# A nanobody against a 4-vinyl reductase domain protein

The target is a 4-vinyl reductase (4VR) domain-containing protein from Spirochaetota.

Target sequence: MKITFNQQFDSERMRQYINQDPSVLHCHHYATLYTKLALDMQELQAPRLLSESMEEAMYTVFKKYFVCDNISSLQDKIKVTEEIFRLTGLGLLEIRFNSERGSAVMKHSHLDEGWIKKWGHAKHPVNFTGQGYIAAAFAVISDEWIGSYEVKEIKSIVCGDSFSEFSVQKKDGRN

Starting nanobody, numbered sequentially along the chain: EVQLVESGGGVVQPGGSLRLSCVASRISISFLRMAWYRQTPGNQRDWLATILRSGDPFYADSVKGRFTVSRDNAKNTVYLQMNSLRPEDTALYYCRDSLYDYWGQGTLVTVSS

Predicted structure:
């Protein structure tokens, strides 16, 4: 499935846009920096804040995309969420959708690979933004609200696994 | 200590309106996702509405079009405007933050003729 991925540069403001959203190029230094800061501030719930922030952003991006591009079928919704991850350079994501209990797999991950390059392997998973991304994906695919899904990274490339895996579970009205 | 304090509950006739407030202390709501829930005796709390840090609102189907959530970060307060109230809206109403999982004590809304 080919998806809309339009890039535009405004030479007056020196501003890059992707699908009309302002964007800037980042390398692994930025992603690993804010992830490490979140990990170091666990007592302030910074990992959860990072996940929630990504969830909110991507929920908005996906909903806008679905409306603008007339995406309504289950299969197309899944494909759009997978392809945006790939085309933005975040890695290779596979959504294994089930409305009550699903999973997701990342065979390649910009964040995890950058983390290893910068700090080596980690003892525990660190892809908090990946958790938020996947939570947003499940919510928009199922036509549910933000916060409807809990996502936990249960295997991780940074821990030495050959791929990262996330468990996804619908919350029973507690969120 | 962090506190969320709900107020504005009371008794109202069907079709009436109420405005609930949730005032936070010792924590800024400006970086929090805030939500409203309600609970009837013997049941789990039901999600009603969420308001994002950006101010974007989301609603449960049961209240969409009748309830409006809003926030005033300068007053550290979240509101729930409830219109066209029905007897089934009778419940204890709570606000909650999603980051630290603080809950208020609740404010009672009774809709009866």
């Amino acid at each position: 499935m080919k998806i809309t991925f339009n890039q535009q540069f405004d030479s007056e403001r020196m501003r890059q846009y992707i699908n009309q959203d302002p964007s800037v190029l980042h390398c692994h230094h930025y992603a690993t920096l804010y992830t490490k800061l979140a990990l170091d501030m666990q007592e302030l719930q910074a990992p959860r804040l990072l996940s929630e922030s990504m969830e909110e952003a991507m929920y908005t991006v996906f909903k806008k995309y679905f409306v603008c591009d007339n995406i309504s079928s289950l299969q197309d919704k899944i494909k759009v969420t997978e392809e945006i991850f790939r085309l933005t350079g975040l890695g290779l994501l596979e959504i294994r959708f089930n409305s009550e209990r699903g999973s997701a797999v990342m065979k390649h991950s910009h964040l995890d690979e950058g983390w290893i390059k910068k700090w080596g392997h980690a003892k525990h998973p660190v892809n908090f933004t990946g958790q938020g991304y996947i939570a947003a994906a499940f919510a928009v695919i199922s036509d549910e609200w933000i916060g409807s899904y809990e996502v936990k990274e249960i295997k991780s490339i940074v821990c030495g696994d050959s791929f990262s895996e996330f468990s996804v579970q619908k919350k029973d009205g507690r969120n | 200590e962090v506190q969320l304090v709900e107020s504005g509950g009371g008794v109202v006739q069907p079709g009436g309106s109420l405005r609930l407030s949730c005032v936070a202390s010792r924590i800024s709501i400006s970086f929090l996702r805030m939500a409203w829930y309600r609970q009837t005796p013997g049941n789990q709390r039901d999600w009603l509405a969420t308001i994002l840090r950006s101010g974007d609102p989301f609603y449960a189907d049961s209240v969409k079009g009748r309830f409006t959530v809003s926030r005033d970060n300068a007053k550290n307060t979240v509101y729930l405007q409830m219109n066209s109230l029905r007897p089934e809206d009778t419940a204890l109403y709570y606000c909650r933050d999603s980051l630290y999982d603080y809950w208020g004590q609740g404010t009672l809304v009774t809709v009866s003729s």

Every structure and outcome here comes from computational prediction, and no binding was measured.

## The binding loops

Trial 1 makes the change Arg53Leu in the nanobody's CDR2. Arg53 has no assignable contacts, because the starting design has no reliable placement on the target. The variant scores below the start and is dropped. Its placement is also uncertain, so contacts cannot explain the cost of trading a positive side chain for a hydrophobic one.

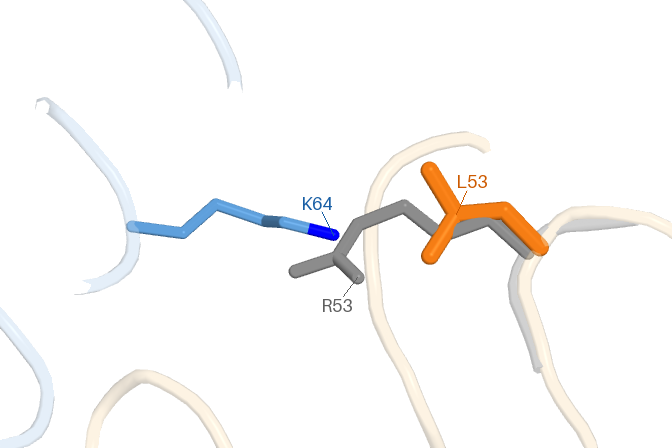
Arg53Leu near the target's Lys64, with the old binder laid onto the new pose, the old side chain gray, the new one orange and target residues blue. These views use one predicted model apiece and draw its polar contacts as dashes; only those that persist from model to model count as bonds in the text.

Trial 2 combines Phe31Ile in CDR1 with Arg96Tyr in CDR3, again at positions with no known partners. Predicted binding is improved, and both changes are carried forward. The nanobody now takes a defined pose, in which Ile31 grazes the target's Leu49 and Tyr96 makes no lasting contact. Removing a positive charge may ease the approach to the target's Arg48, but neither change can be credited separately.

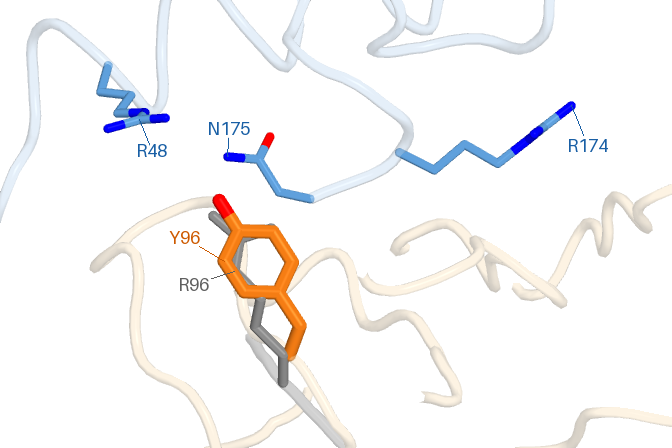
Arg96Tyr with the target's Arg48, Arg174 and Asn175.

## CDR3 and the aromatic contacts

Trial 3 tests Leu99Ile in CDR3, where the leucine rests against the target's Gln45, Arg48 and Leu49. The change is predicted to be damaging relative to the best design so far, and the pose becomes uncertain. Isoleucine is the same size but branches nearer the backbone, so this patch probably selects for shape as well as hydrophobicity.

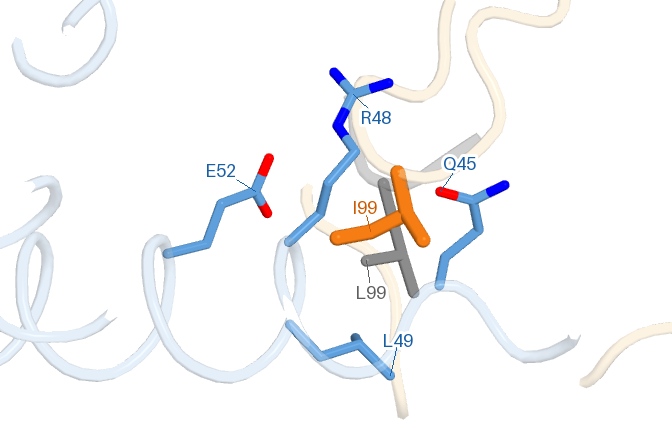
Leu99Ile with the target's Gln45, Arg48, Leu49 and Glu52.

Trial 4 pairs Phe58Leu in CDR2 with Ser98Gly in CDR3. Phe58 lies against the target's Tyr59 and Ile146, while Ser98 hydrogen-bonds to the target's Glu52 and makes a backbone hydrogen bond to its Arg48. The result is a large predicted loss, with no dependable pose. Leucine lacks the flat aromatic face, and glycine lacks the hydroxyl and loosens the loop. Either or both could be responsible.

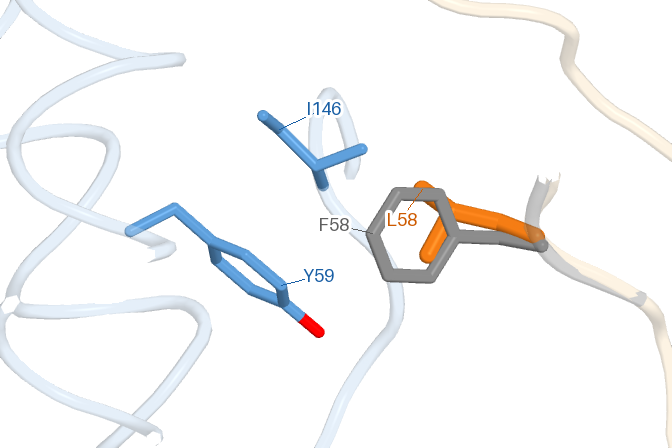
Phe58Leu overlaid on the earlier design's pose, with the target's Tyr59 and Ile146.

Trial 5 makes Ser98Trp alone, replacing the residue that hydrogen-bonds to the target's Arg48 and Glu52. Predicted affinity decreases sharply, and the nanobody can no longer be placed with confidence. A bulky indole probably cannot fit where serine brings the loop close to the target's helix.

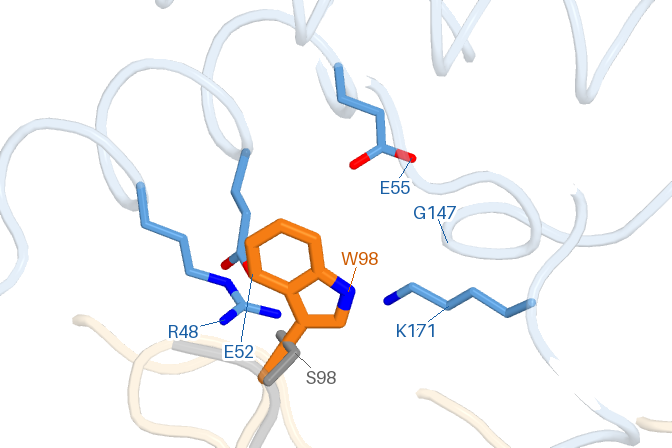
Ser98Trp overlaid on the earlier design's pose, with the target's Arg48, Glu52, Glu55, Gly147 and Lys171.

In trial 6 the change is Tyr100Phe. This CDR3 tyrosine leans on the target's Gln45 and hydrogen-bonds to the backbone of its Leu44. The variant scores far below the best design so far and has no settled pose. Only the hydroxyl has been removed, which suggests that the polar tip of the ring helps locate the loop. Trials 3 to 6 leave the trial 2 design in place.

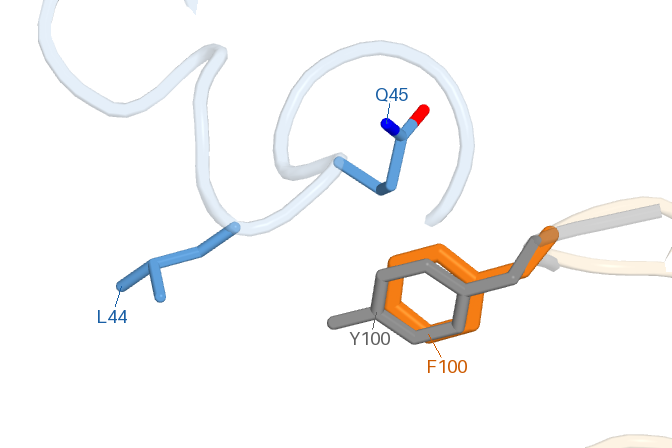
Tyr100Phe overlaid on the earlier design's pose, with the target's Leu44 and Gln45.

## The margins of the interface

Trial 7 introduces Thr50Ser in CDR2, where the threonine has no consistent contact with the target. The change is predicted to be advantageous and is kept. Ser50 lightly touches the target's Ile146, which the nanobody's Phe58 no longer packs against, and Arg53 gains a backbone hydrogen bond to the target's Glu56. Losing a methyl group may let CDR2 settle differently, so that the benefit arises elsewhere in the loop.

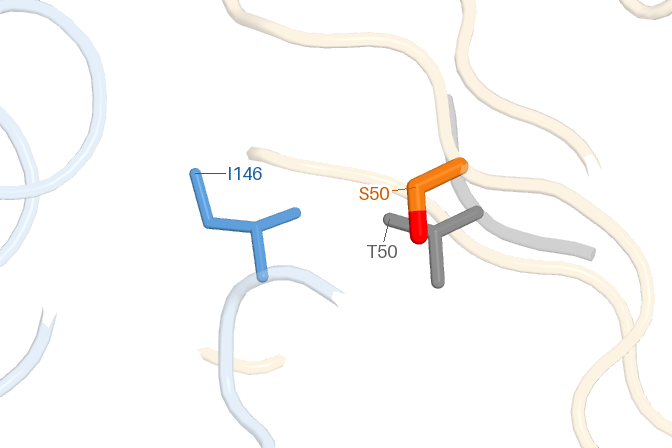
Thr50Ser with the target's Ile146.

Trial 8 tries Ile31Leu, at the CDR1 position that just reaches the target's Leu49. Predicted binding is reduced, and isoleucine stays. Leu31 makes the same faint contact, but the backbone hydrogen bond between the nanobody's Arg53 and the target's Glu56 disappears. The shape of residue 31 may therefore matter mainly through how it supports the neighboring CDR2.

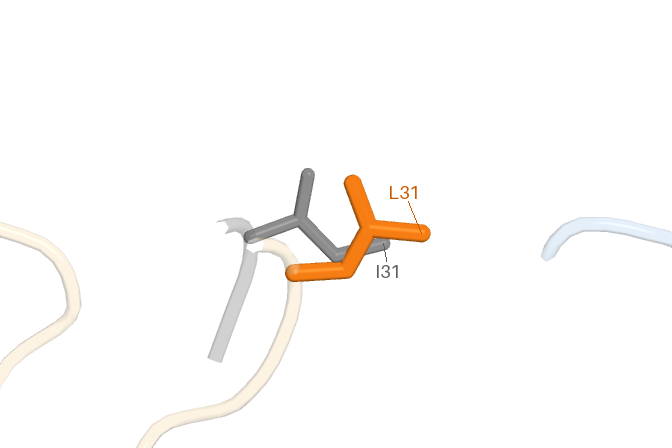
Ile31Leu, with no target residue near enough to be drawn.

Trial 9 makes Ser28Pro, replacing a CDR1 serine that has no stable contact with the target. The variant scores above the best design so far and takes its place. Pro28 makes no stable contact either, so the interface offers no direct explanation. Proline restricts the backbone and may hold CDR1 in a useful shape.

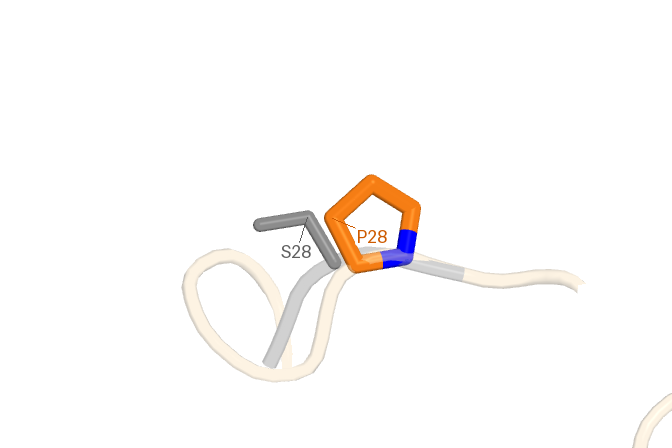
Ser28Pro, with no target residue near enough to be drawn.

## The charged side chains

Trial 10 tests Arg53Lys. The arginine packs against the target's Leu49 and Glu52, forms salt bridges with its Glu52 and Glu56, and makes the backbone hydrogen bond to Glu56. Predicted affinity decreases greatly, and arginine is retained.

Lys53 preserves those polar links and the contact with Leu49, but packs against Glu56 instead of Glu52. The nanobody's Leu99 gains a backbone hydrogen bond to the target's Glu52, while its Arg33 loses a salt bridge to that glutamate. Charge alone appears insufficient: arginine's broad, flat guanidinium group may organize the network around Glu52 in a way that neither lysine nor leucine can.

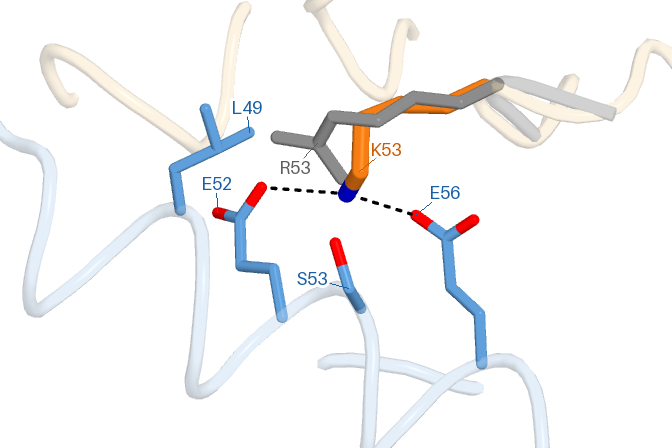
Arg53Lys with the target's Leu49, Glu52, Ser53 and Glu56.

Trial 11 combines Tyr96Lys and Asp101Ser, at CDR3 positions that make no persistent contact with the target. Predicted binding is strongly reduced, and neither change is kept. Lys96 finds no steady partner, and Ser101 only brushes the target's Arg48. The nanobody's Arg33 loses its salt bridge to the target's Glu52, and Arg53 loses its backbone hydrogen bond to Glu56. Both changes make CDR3 more positive, which may be unfavorable near the target's Arg48. This agrees with trial 2, although neither trial isolates position 96.

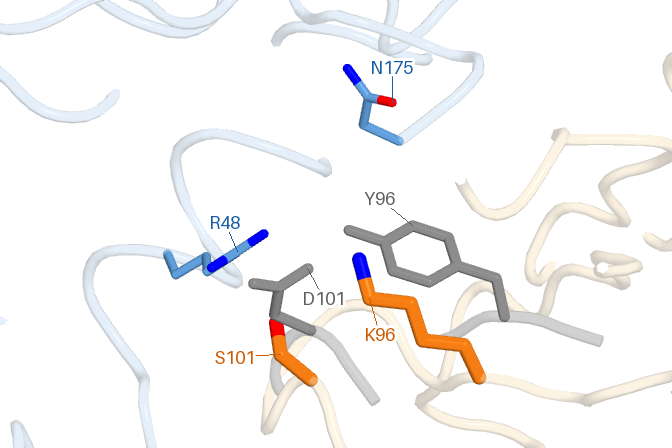
Tyr96Lys and Asp101Ser with the target's Arg48 and Asn175.

## The tip of CDR3 and its surroundings

Trial 12 joins Ser50Tyr with Ser98Gln. Ser50 skims the target's Ile146, and Ser98 holds its hydrogen bonds to the target's Arg48 and Glu52. The pair scores far below the best design so far, with no trustworthy pose. Both changes enlarge a small residue, so crowding is plausible, but this trial cannot say at which site.

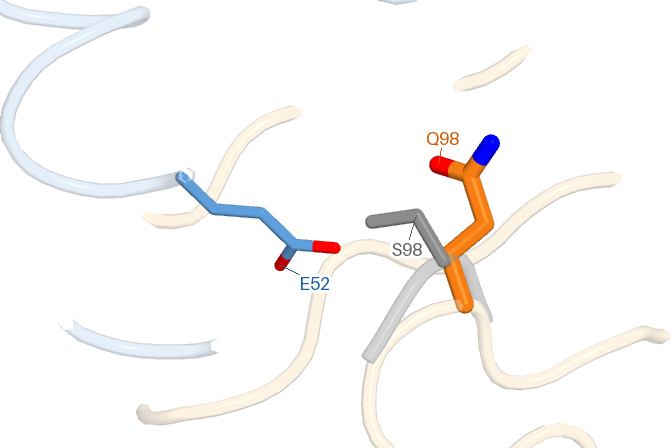
Ser98Gln with the target's Glu52.

Trial 13 makes Leu99Val and Tyr100Gly together. Leu99 covers the target's Gln45, Arg48 and Leu49, and Tyr100 now only packs against Gln45, without its earlier hydrogen bond. A large predicted loss follows, and the placement becomes uncertain. Valine is shorter and branches early, as isoleucine does, while glycine removes the ring entirely. Together they probably strip away much of the loop's packing surface.

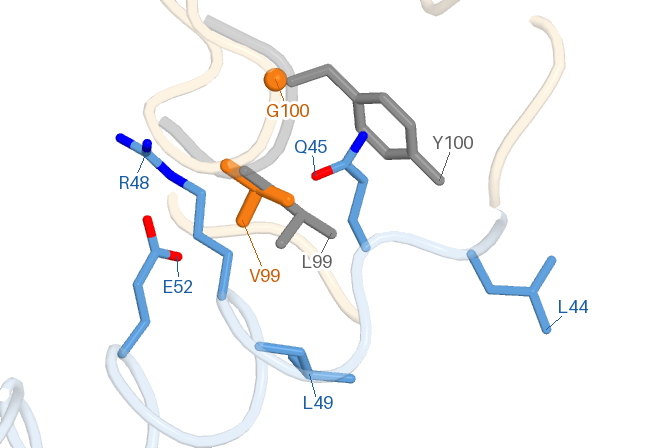
Leu99Val and Tyr100Gly overlaid on the earlier design's pose, with the target's Leu44, Gln45, Arg48, Leu49 and Glu52.

Trial 14 tests Tyr100Val alone, exchanging the ring that rests on the target's Gln45. The change is predicted to be very damaging, although a defined pose survives. Val100 makes no lasting contact, and the nanobody's Arg53 leaves the target's Leu49. New packing between the framework's Tyr37 and the target's Trp145 does not compensate. Taken with the phenylalanine result, this suggests that position 100 benefits from tyrosine's full reach, hydroxyl included.

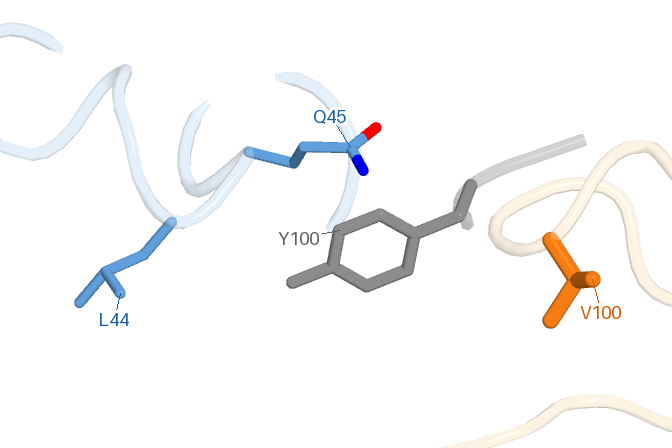
Tyr100Val with the target's Leu44 and Gln45.

Trial 15 makes Ser98Gln by itself, at the serine bonded to the target's Arg48 and Glu52. Predicted affinity decreases steeply, and no reliable pose remains. Glutamine can form hydrogen bonds, but is probably too long to make them from this position. This change alone could account for the outcome of trial 12, so the effect of Ser50Tyr remains unknown.

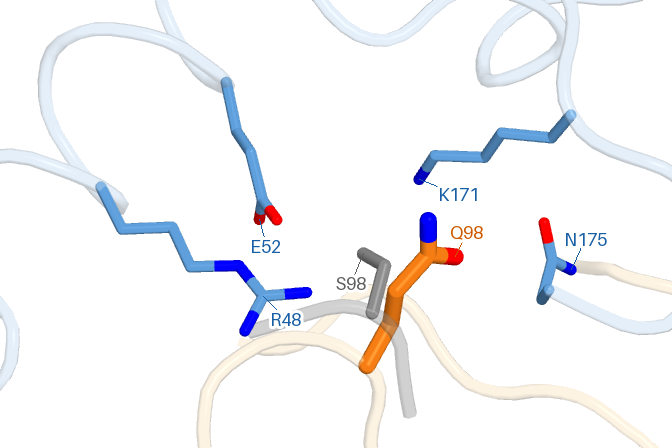
Ser98Gln with the target's Arg48, Glu52, Lys171 and Asn175.

Trial 16 pairs Tyr96Phe with Ser98Asp. Tyr96 has no steady partner, whereas Ser98 hydrogen-bonds to the target's Arg48 and Glu52. The variant scores far below the best design so far and cannot be placed reliably. Aspartate would bring a negative charge up to the target's Glu52 in place of a hydrogen-bond donor. That is a likely cause, though a contribution from Tyr96Phe cannot be excluded.

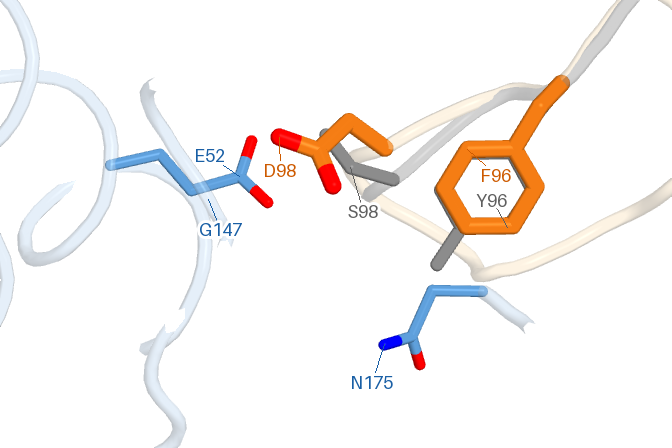
Ser98Asp and Tyr96Phe overlaid on the earlier design's pose, with the target's Glu52, Gly147 and Asn175.

## The assembled interface

The best design overall comes from trial 9 and carries Ser28Pro, Phe31Ile, Thr50Ser and Arg96Tyr. It scores far above the start, and its interface is predicted with moderate confidence.

Final sequence: EVQLVESGGGVVQPGGSLRLSCVASRIPISILRMAWYRQTPGNQRDWLASILRSGDPFYADSVKGRFTVSRDNAKNTVYLQMNSLRPEDTALYYCYDSLYDYWGQGTLVTVSS

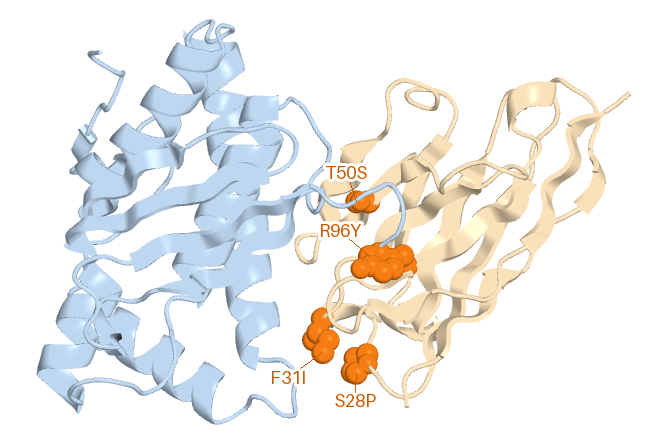
The final complex, with the target pale blue, the binder pale orange and the side chains that differ from the start as orange spheres.

The predictions favor a binder that meets the target's acidic helical face with arginines. The nanobody's Arg33 pairs with the target's Glu52, Glu55 and Glu56, and Arg53 with Glu52 and Glu56. In CDR3 they favor a small hydroxyl-bearing serine at 98 for the target's Glu52, leucine at 99 for its Gln45, Arg48 and Leu49, and tyrosine at 100 against its Gln45.

Hydrophobic and aromatic residues extend the modelled interface: the nanobody's Leu52 rests on the target's Glu56 and Ile146, Phe58 on Tyr59, Trp47 on Trp145, and Trp103 on Arg174 and Asn175. The framework's Gln44 hydrogen-bonds to the backbone of the target's Gly173, while its Arg45 sits near the like-charged Arg174 of the target. None of these was tested individually.

The changes that bring predicted gains all lie at or beyond the margins, favoring proline at 28, isoleucine at 31, serine at 50 and, less certainly, an uncharged residue at 96. The predictions argue against enlarging Ser98, making CDR3 more positive, and even conservative substitutions at Arg53, Leu99 and Tyr100.